# Fitting a helical minibinder to antitoxin HigA

This site on antitoxin HigA poses a mixed chemical problem. Nonpolar side chains sit beside acidic ones, and the helices are flanked by loops with exposed backbone. A binder has to cover the greasy patches without leaving polar groups cut off from both water and a partner.

The target sequence is: MTRMYNPPHPGEVLRDGVFTDTGITVTDFADRLGVTRVTLSRVLNSKSGISADMAVRLAAALGGSAESWLTMQNAYDLWQAEKALKRQVAKIEPLKIAA

The starting minibinder, 94 residues long, is: SKEQELFQIRLLYILAIQLAEKAVKNSKIVDKVVRKLKEARPKTLREAIEKGLRILQEAIEEAKREGKSEETVQELKSVYELVKAFGTQFLARM

Predicted structure:
Amino acid sequence: MTRMYNPPHPGEVLRDGVFTDTGITVTDFADRLGVTRVTLSRVLNSKSGISADMAVRLAAALGGSAESWLTMQNAYDLWQAEKALKRQVAKIEPLKIAA
Amino acid sequence: SKEQELFQIRLLYILAIQLAEKAVKNSKIVDKVVRKLKEARPKTLREAIEKGLRILQEAIEEAKREGKSEETVQELKSVYELVKAFGTQFLARM
Repeated sequence: MTRMYNPPHPGEVLRDGVFTDTGITVTDFADRLGVTRVTLSRVLNSKSGISADMAVRLAAALGGSAESWLTMQNAYDLWQAEKALKRQVAKIEPLKIAA
Repeated sequence: SKEQELFQIRLLYILAIQLAEKAVKNSKIVDKVVRKLKEARPKTLREAIEKGLRILQEAIEEAKREGKSEETVQELKSVYELVKAFGTQFLARM
């Protein structure tokens, strides 16, 4: 998978895809997914990531694959972590294993 | 279902737009990509992938012709590859 620069949080994609100009409410979609409104709202506001559990629920409701949501989440997490840990990672010595 | 396919097309293009806008700020090339994606109106997921990738490839070539930085060109290539990968994943589930 090509490394993504500054990817959106998958909640931004979900929010735009499900709710912009669709008439669907957060409450109704949460009910359809079988999760609380608070749980869904946290994802939509980028306060929580998409878990494997949520990815499976989204695929069932929207079609497509759970893997796509997890791929988006992994891309976001990696970019955030690499940005935040740049100095720390620079100090890590590669492991050398003698034969 | 066809309704789920149309929704997958919607998600793919929303992802492409958000990736492009975050990758290259204040870019006429990206503005053009966004406009073309919104105007494409593909009827199938396969058509959406083909049109989306064509639009992104044209943007990559335009960036090269205009002498944009190698960083900008690489960012557009990354958007292209991610849209291709996500589109392929969406097709595998149909």

All structures and outcomes here are computed predictions, with no binding measured. The binder meets HigA through its helices 1 and 4. Each candidate makes one or two swaps in the parent, the best design so far, and is compared with it.

## E75R and F90M

Is E75R with F90M an upgrade? Yes, a large predicted upgrade, and this candidate becomes the parent.

On helix 4, E75 rests against HigA's Y5, and arginine keeps that contact while adding a hydrogen bond. F90 lies against target S68, whereas methionine only grazes that area. Either the new bond or the removal of a bulky ring could explain the gain.

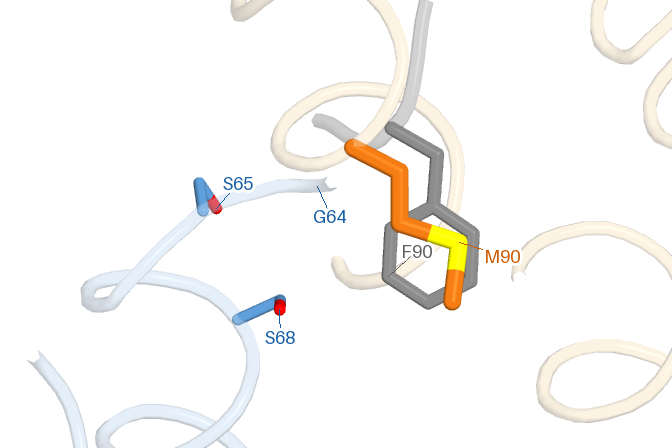
F90M beside target G64, S65 and S68, with the old side chain gray, the new one orange and target residues blue. These views use one predicted model apiece and draw its polar contacts as dashes; some don't hold up in repeat predictions, and the text doesn't count them.

## Q8L and Q18L

How do Q8L and Q18L affect recognition of the target? Predicted recognition looks essentially the same, so the parent stays.

Both leucines keep the packing of these helix 1 glutamines but lose their hydrogen bonds to HigA's backbone, at L62 and G63 for position 8 and E12 for position 18. A salt bridge from binder R93 to target E67 appears and may compensate.

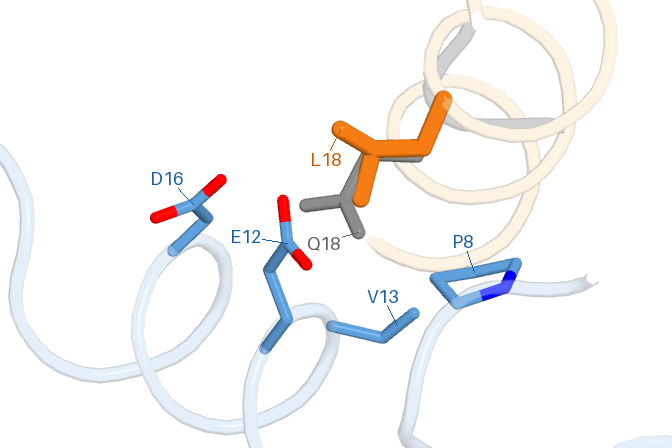
Q18L beside target P8, E12, V13 and D16.

## M90Q

Is M90Q affinity-enhancing, affinity-reducing or affinity-neutral? It is predicted to enhance affinity, and it carries forward.

Both side chains only brush HigA's G64, S65 and S68, so the contacts don't explain the gain. A polar amide may simply suit this polar edge better.

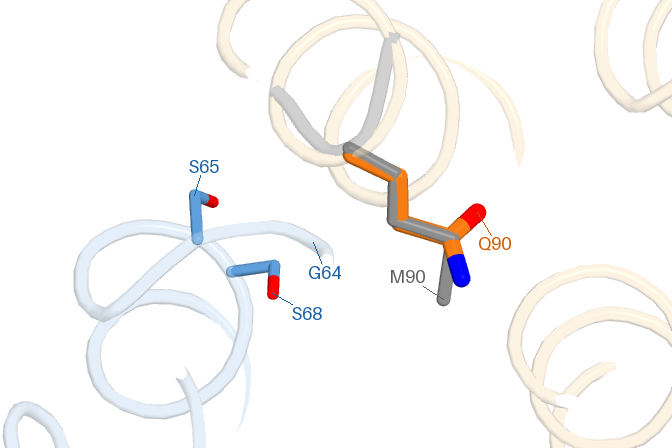
M90Q near target G64, S65 and S68.

## Q8E and Q74A

Do Q8E and Q74A sacrifice binding strength? Yes, predicted strength drops, and neither is kept.

E8 trades glutamine's hydrogen bonds to the backbone of HigA's L62 and G63 for one to G64, and its charge may sit poorly near carbonyl oxygens. On helix 4, A74 loses a hydrogen bond to target T2, and R75 loses its bond to target Y5. Either swap could be responsible.

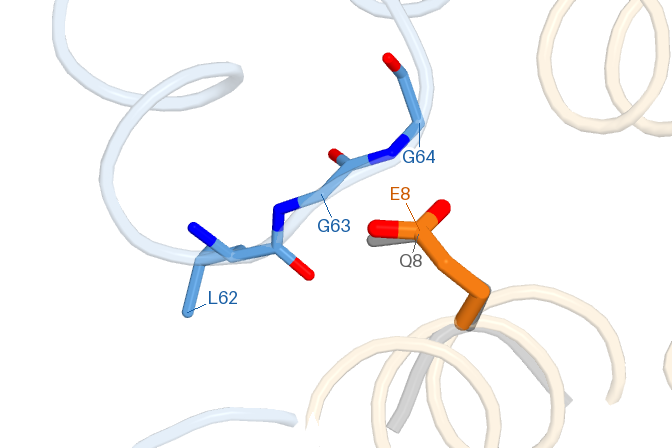
Q8E beside target L62, G63 and G64.

## R75H and F86L

Is R75H with F86L an upgrade? No, it is a predicted downgrade, and the parent stands.

Histidine still touches HigA's Y5 but lacks arginine's hydrogen bond. Further along helix 4, leucine retains F86's contacts with target S68 and M72 and adds T71. The shorter reach at 75 is a plausible cause, though the pairing leaves that open.

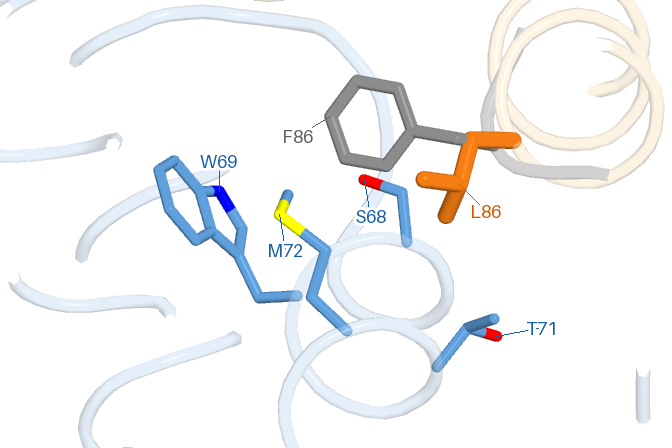
F86L among target S68, W69, T71 and M72.

## F7A and Q74L

What do F7A and Q74L do to recognition? It is essentially unchanged in the prediction, and the parent stays.

On helix 1, F7 covers HigA's G17, V18 and L62, while alanine scarcely reaches L62. L74 gives up the hydrogen bond to target T2. New bonds from binder Q4 and Q18 to target A60 and D16, respectively, may offset these losses.

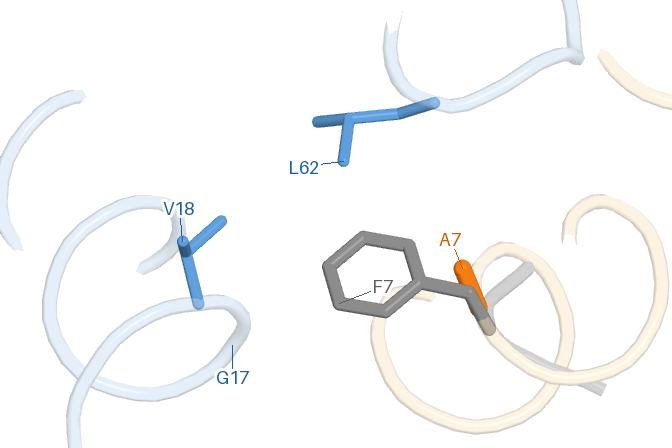
F7A near target G17, V18 and L62.

## S78M

Does S78M raise affinity, lower it or leave it alone? It is computed to be neutral and is not kept.

The longer side chain on helix 4 shifts contact from HigA's T2 and M4 to M4 and Y5. Binder V79 gains target M4 while binder L82 loses target A75, suggesting an even trade.

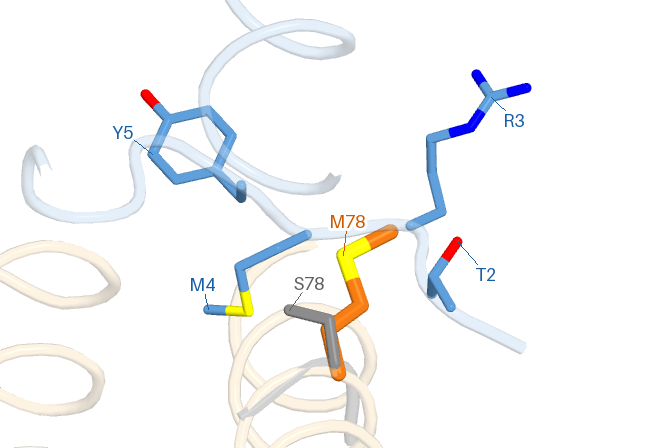
S78M beside target T2, R3, M4 and Y5.

## S78D

Does S78D sacrifice binding strength? No, predicted strength is preserved, though the parent stays.

Where serine rests on HigA's T2 and M4, aspartate only skims that stretch. Binder R75 also loses its hydrogen bond to target Y5, which suggests that this bond alone is not decisive.

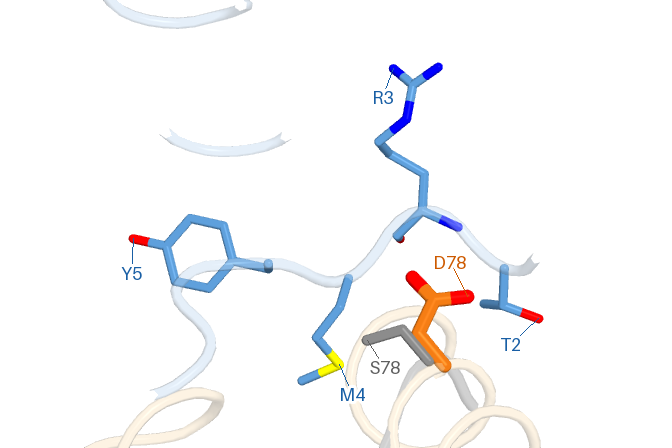
S78D beside target T2, R3, M4 and Y5.

## K22T and R75I

Is K22T with R75I an upgrade? No, it is a large predicted downgrade, and both are dropped.

On helix 1, K22 lies along HigA's N6, P7 and P8. Threonine manages a hydrogen bond to the N6 backbone but loses that packing. I75 touches target Y5 without bonding to it. Shortening both side chains probably loosens the hold on HigA's N-terminal loop.

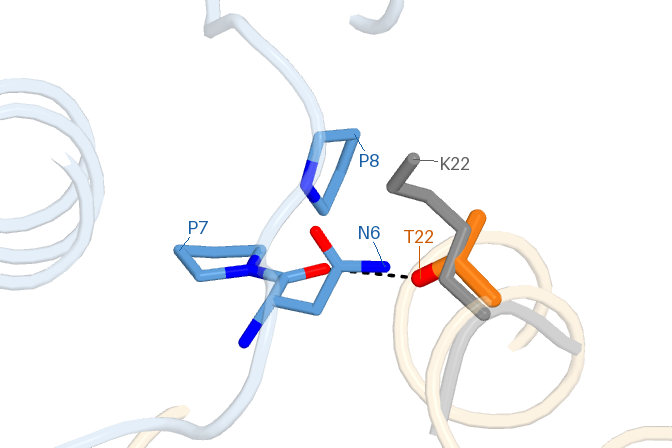
K22T near target N6, P7 and P8.

## F7M and F86V

How does recognition respond to F7M and F86V? It is predicted to improve, making this candidate the parent.

M7 keeps contact with HigA's G17 and L62 but lets go of V18. V86 stays on target M72 and exchanges S68 for T71. Binder Q4, R10 and Q18 also gain contacts, so smaller nonpolar side chains may let the helices settle better. Neither swap can be credited alone.

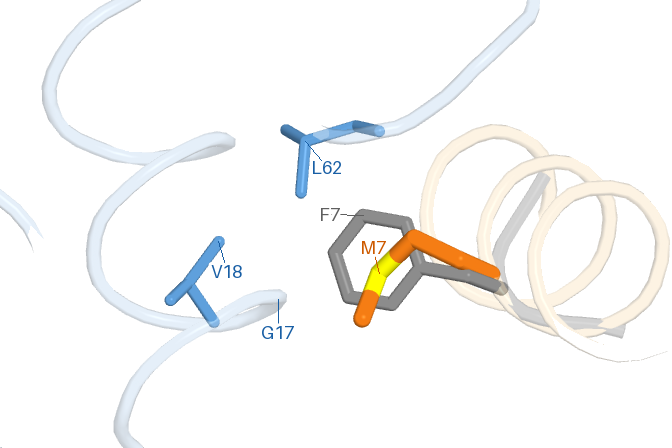
F7M beside target G17, V18 and L62.

## Q18M and Q89N

Are Q18M and Q89N affinity-enhancing, reducing or neutral? Together they are predicted to be neutral, and neither carries forward.

M18 loses the hydrogen bond to the backbone of HigA's E12 but adds contact with D16. On helix 4, N89 reproduces glutamine's contacts, including the hydrogen bond to target T71.

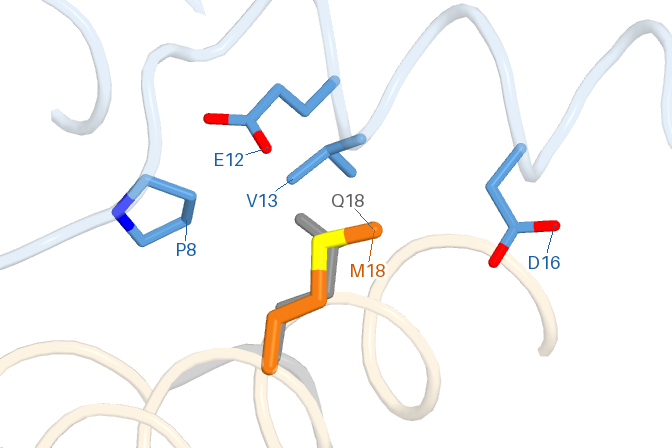
Q18M beside target P8, E12, V13 and D16.

## L19R and K22L

Do L19R and K22L sacrifice binding strength? Yes, predicted strength falls sharply, and the parent stands.

On helix 1, L19 nestles against HigA's M4, P7 and P8. Arginine bonds to the loop's backbone but abandons M4. L22 retains only target P8, losing N6 and P7. A charge on a nonpolar patch, thinner coverage of the loop, or both may be to blame.

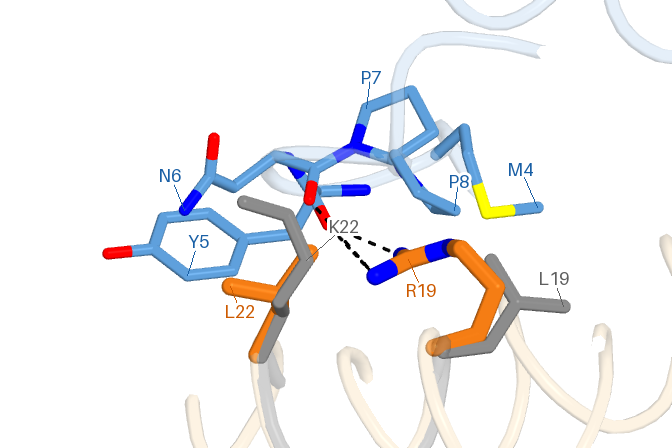
L19R and K22L along target M4, Y5, N6, P7 and P8.

## I14T

Is I14T an upgrade? No, more of a predicted sidegrade, so isoleucine stays.

Threonine, also branched, preserves this helix 1 position's contacts with HigA's V13 and D16 and adds G17. Nearby, packing gained by binder M7 and L11 may balance hydrogen bonds lost by binder Q4 and R10.

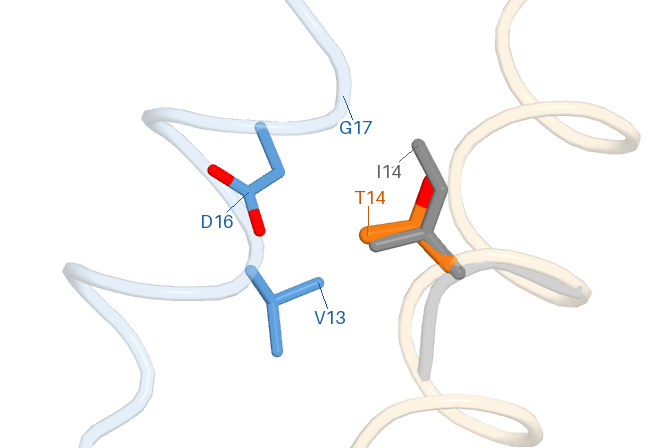
I14T beside target V13, D16 and G17.

## Q89Y

What is the effect of Q89Y on recognition? Modelled recognition looks much the same, and the swap is not kept.

Tyrosine loses the hydrogen bond to HigA's T71 but still lies against E67 and S68. Its backbone bond to target S65 survives too, so the side-chain amide seems dispensable.

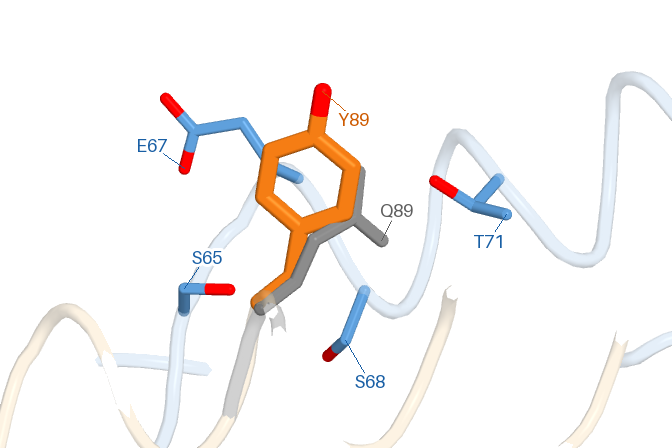
Q89Y among target S65, E67, S68 and T71.

## Q4F and S78W

Do Q4F and S78W enhance affinity, reduce it or neither? The prediction is neutral, leaving the parent in place.

Near the start of helix 1, F4 exchanges a hydrogen bond to the backbone of HigA's A60 for contact with A61. W78 spreads from target M4 onto R3 and Y5, while binder R75 loses its bond to Y5. The added aromatic surface brings no evident net benefit.

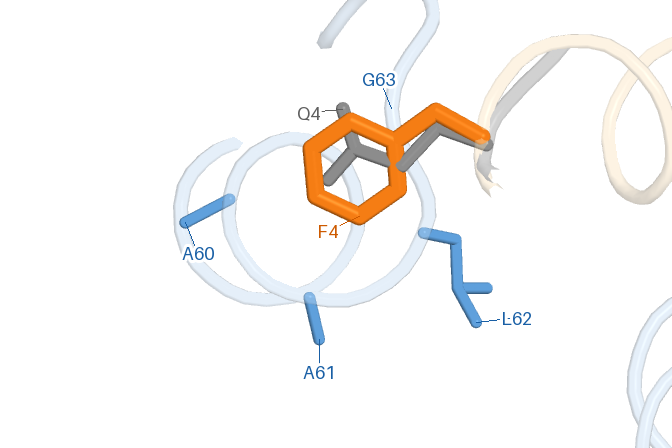
Q4F beside target A60, A61, L62 and G63.

## L19H and Q90M

Do L19H and Q90M cost binding strength? No, strength is expected to hold, and the parent stays.

H19 leaves HigA's M4 but keeps P7 and P8 and bonds to the Y5 backbone. Position 90 remains at the fringe. Methionine there ranks below glutamine as a lone swap, so histidine or new contacts elsewhere along the loop may be compensating.

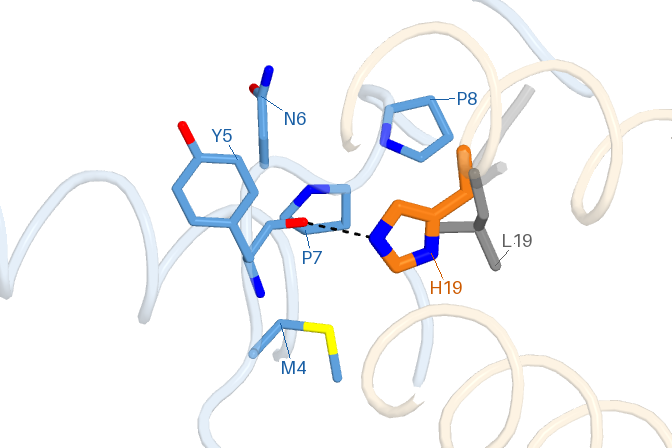
L19H along target M4, Y5, N6, P7 and P8.

## R10K and E81D

Is R10K with E81D an upgrade? No, it is a computed sidegrade and is set aside.

On helix 1, R10 bonds to the backbone of HigA's D16, G17 and T20, whereas lysine holds only G17. On helix 4, D81 turns glancing contacts into packing against target M1 and a bond to the T2 backbone. The effects may cancel.

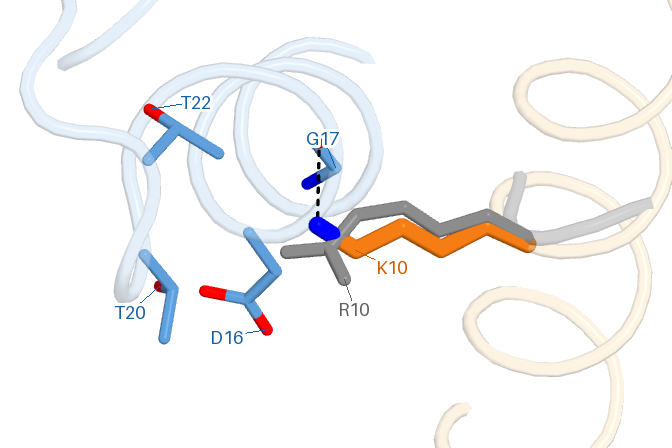
R10K near target D16, G17, T20 and T22.

## Q18R

How does Q18R affect recognition? Predicted recognition is about the same, and glutamine stays.

Arginine forms salt bridges with HigA's E12 and D16 but gives up contact with V13 and the bond to E12's backbone. Surface salt bridges often only just repay the cost of shedding water, which may apply here.

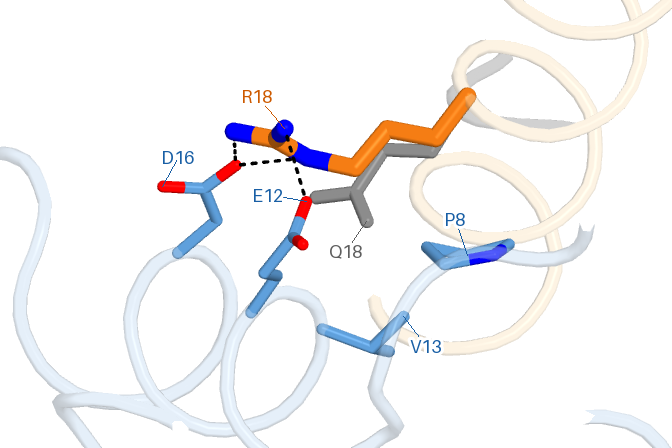
Q18R beside target P8, E12, V13 and D16.

## What HigA wants from a binder

The best design of the series carries F7M, E75R, F86V and F90Q, the last by way of methionine. It ranks far above the start, and its interface is predicted with confidence.

Its sequence is: SKEQELMQIRLLYILAIQLAEKAVKNSKIVDKVVRKLKEARPKTLREAIEKGLRILQEAIEEAKREGKSEETVQRLKSVYELVKAVGTQQLARM

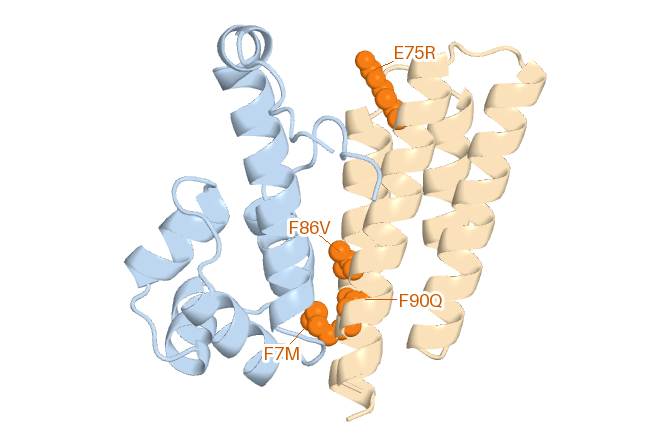
The final complex, with HigA pale blue, the binder pale orange and side chains that differ from the start as orange spheres.

The predictions favor a binder that covers HigA's N-terminal loop, using leucines at 19 and 82 and the long side chains of K22 and R75. In the middle, binder L11 and L15, never varied, supply nonpolar contact with target V13, W69 and M72. Methionine at 7 with valine at 86 is preferred to a pair of phenylalanines, and glutamine suits the edge at 90.

Binder Q8 and R10 hydrogen-bond to exposed target backbone, although each can be replaced in a paired swap at no predicted cost. Positions 4, 14, 18, 78 and 89 also look tolerant, with no net reward for the extra bulk or salt bridges tried.

The predictions disfavor K22T with R75I and L19R with K22L most strongly, followed by R75H with F86L and Q8E with Q74A. These pairs leave individual blame uncertain, but each gives up some contact with HigA's N-terminal loop, making it the part of the interface to change most cautiously.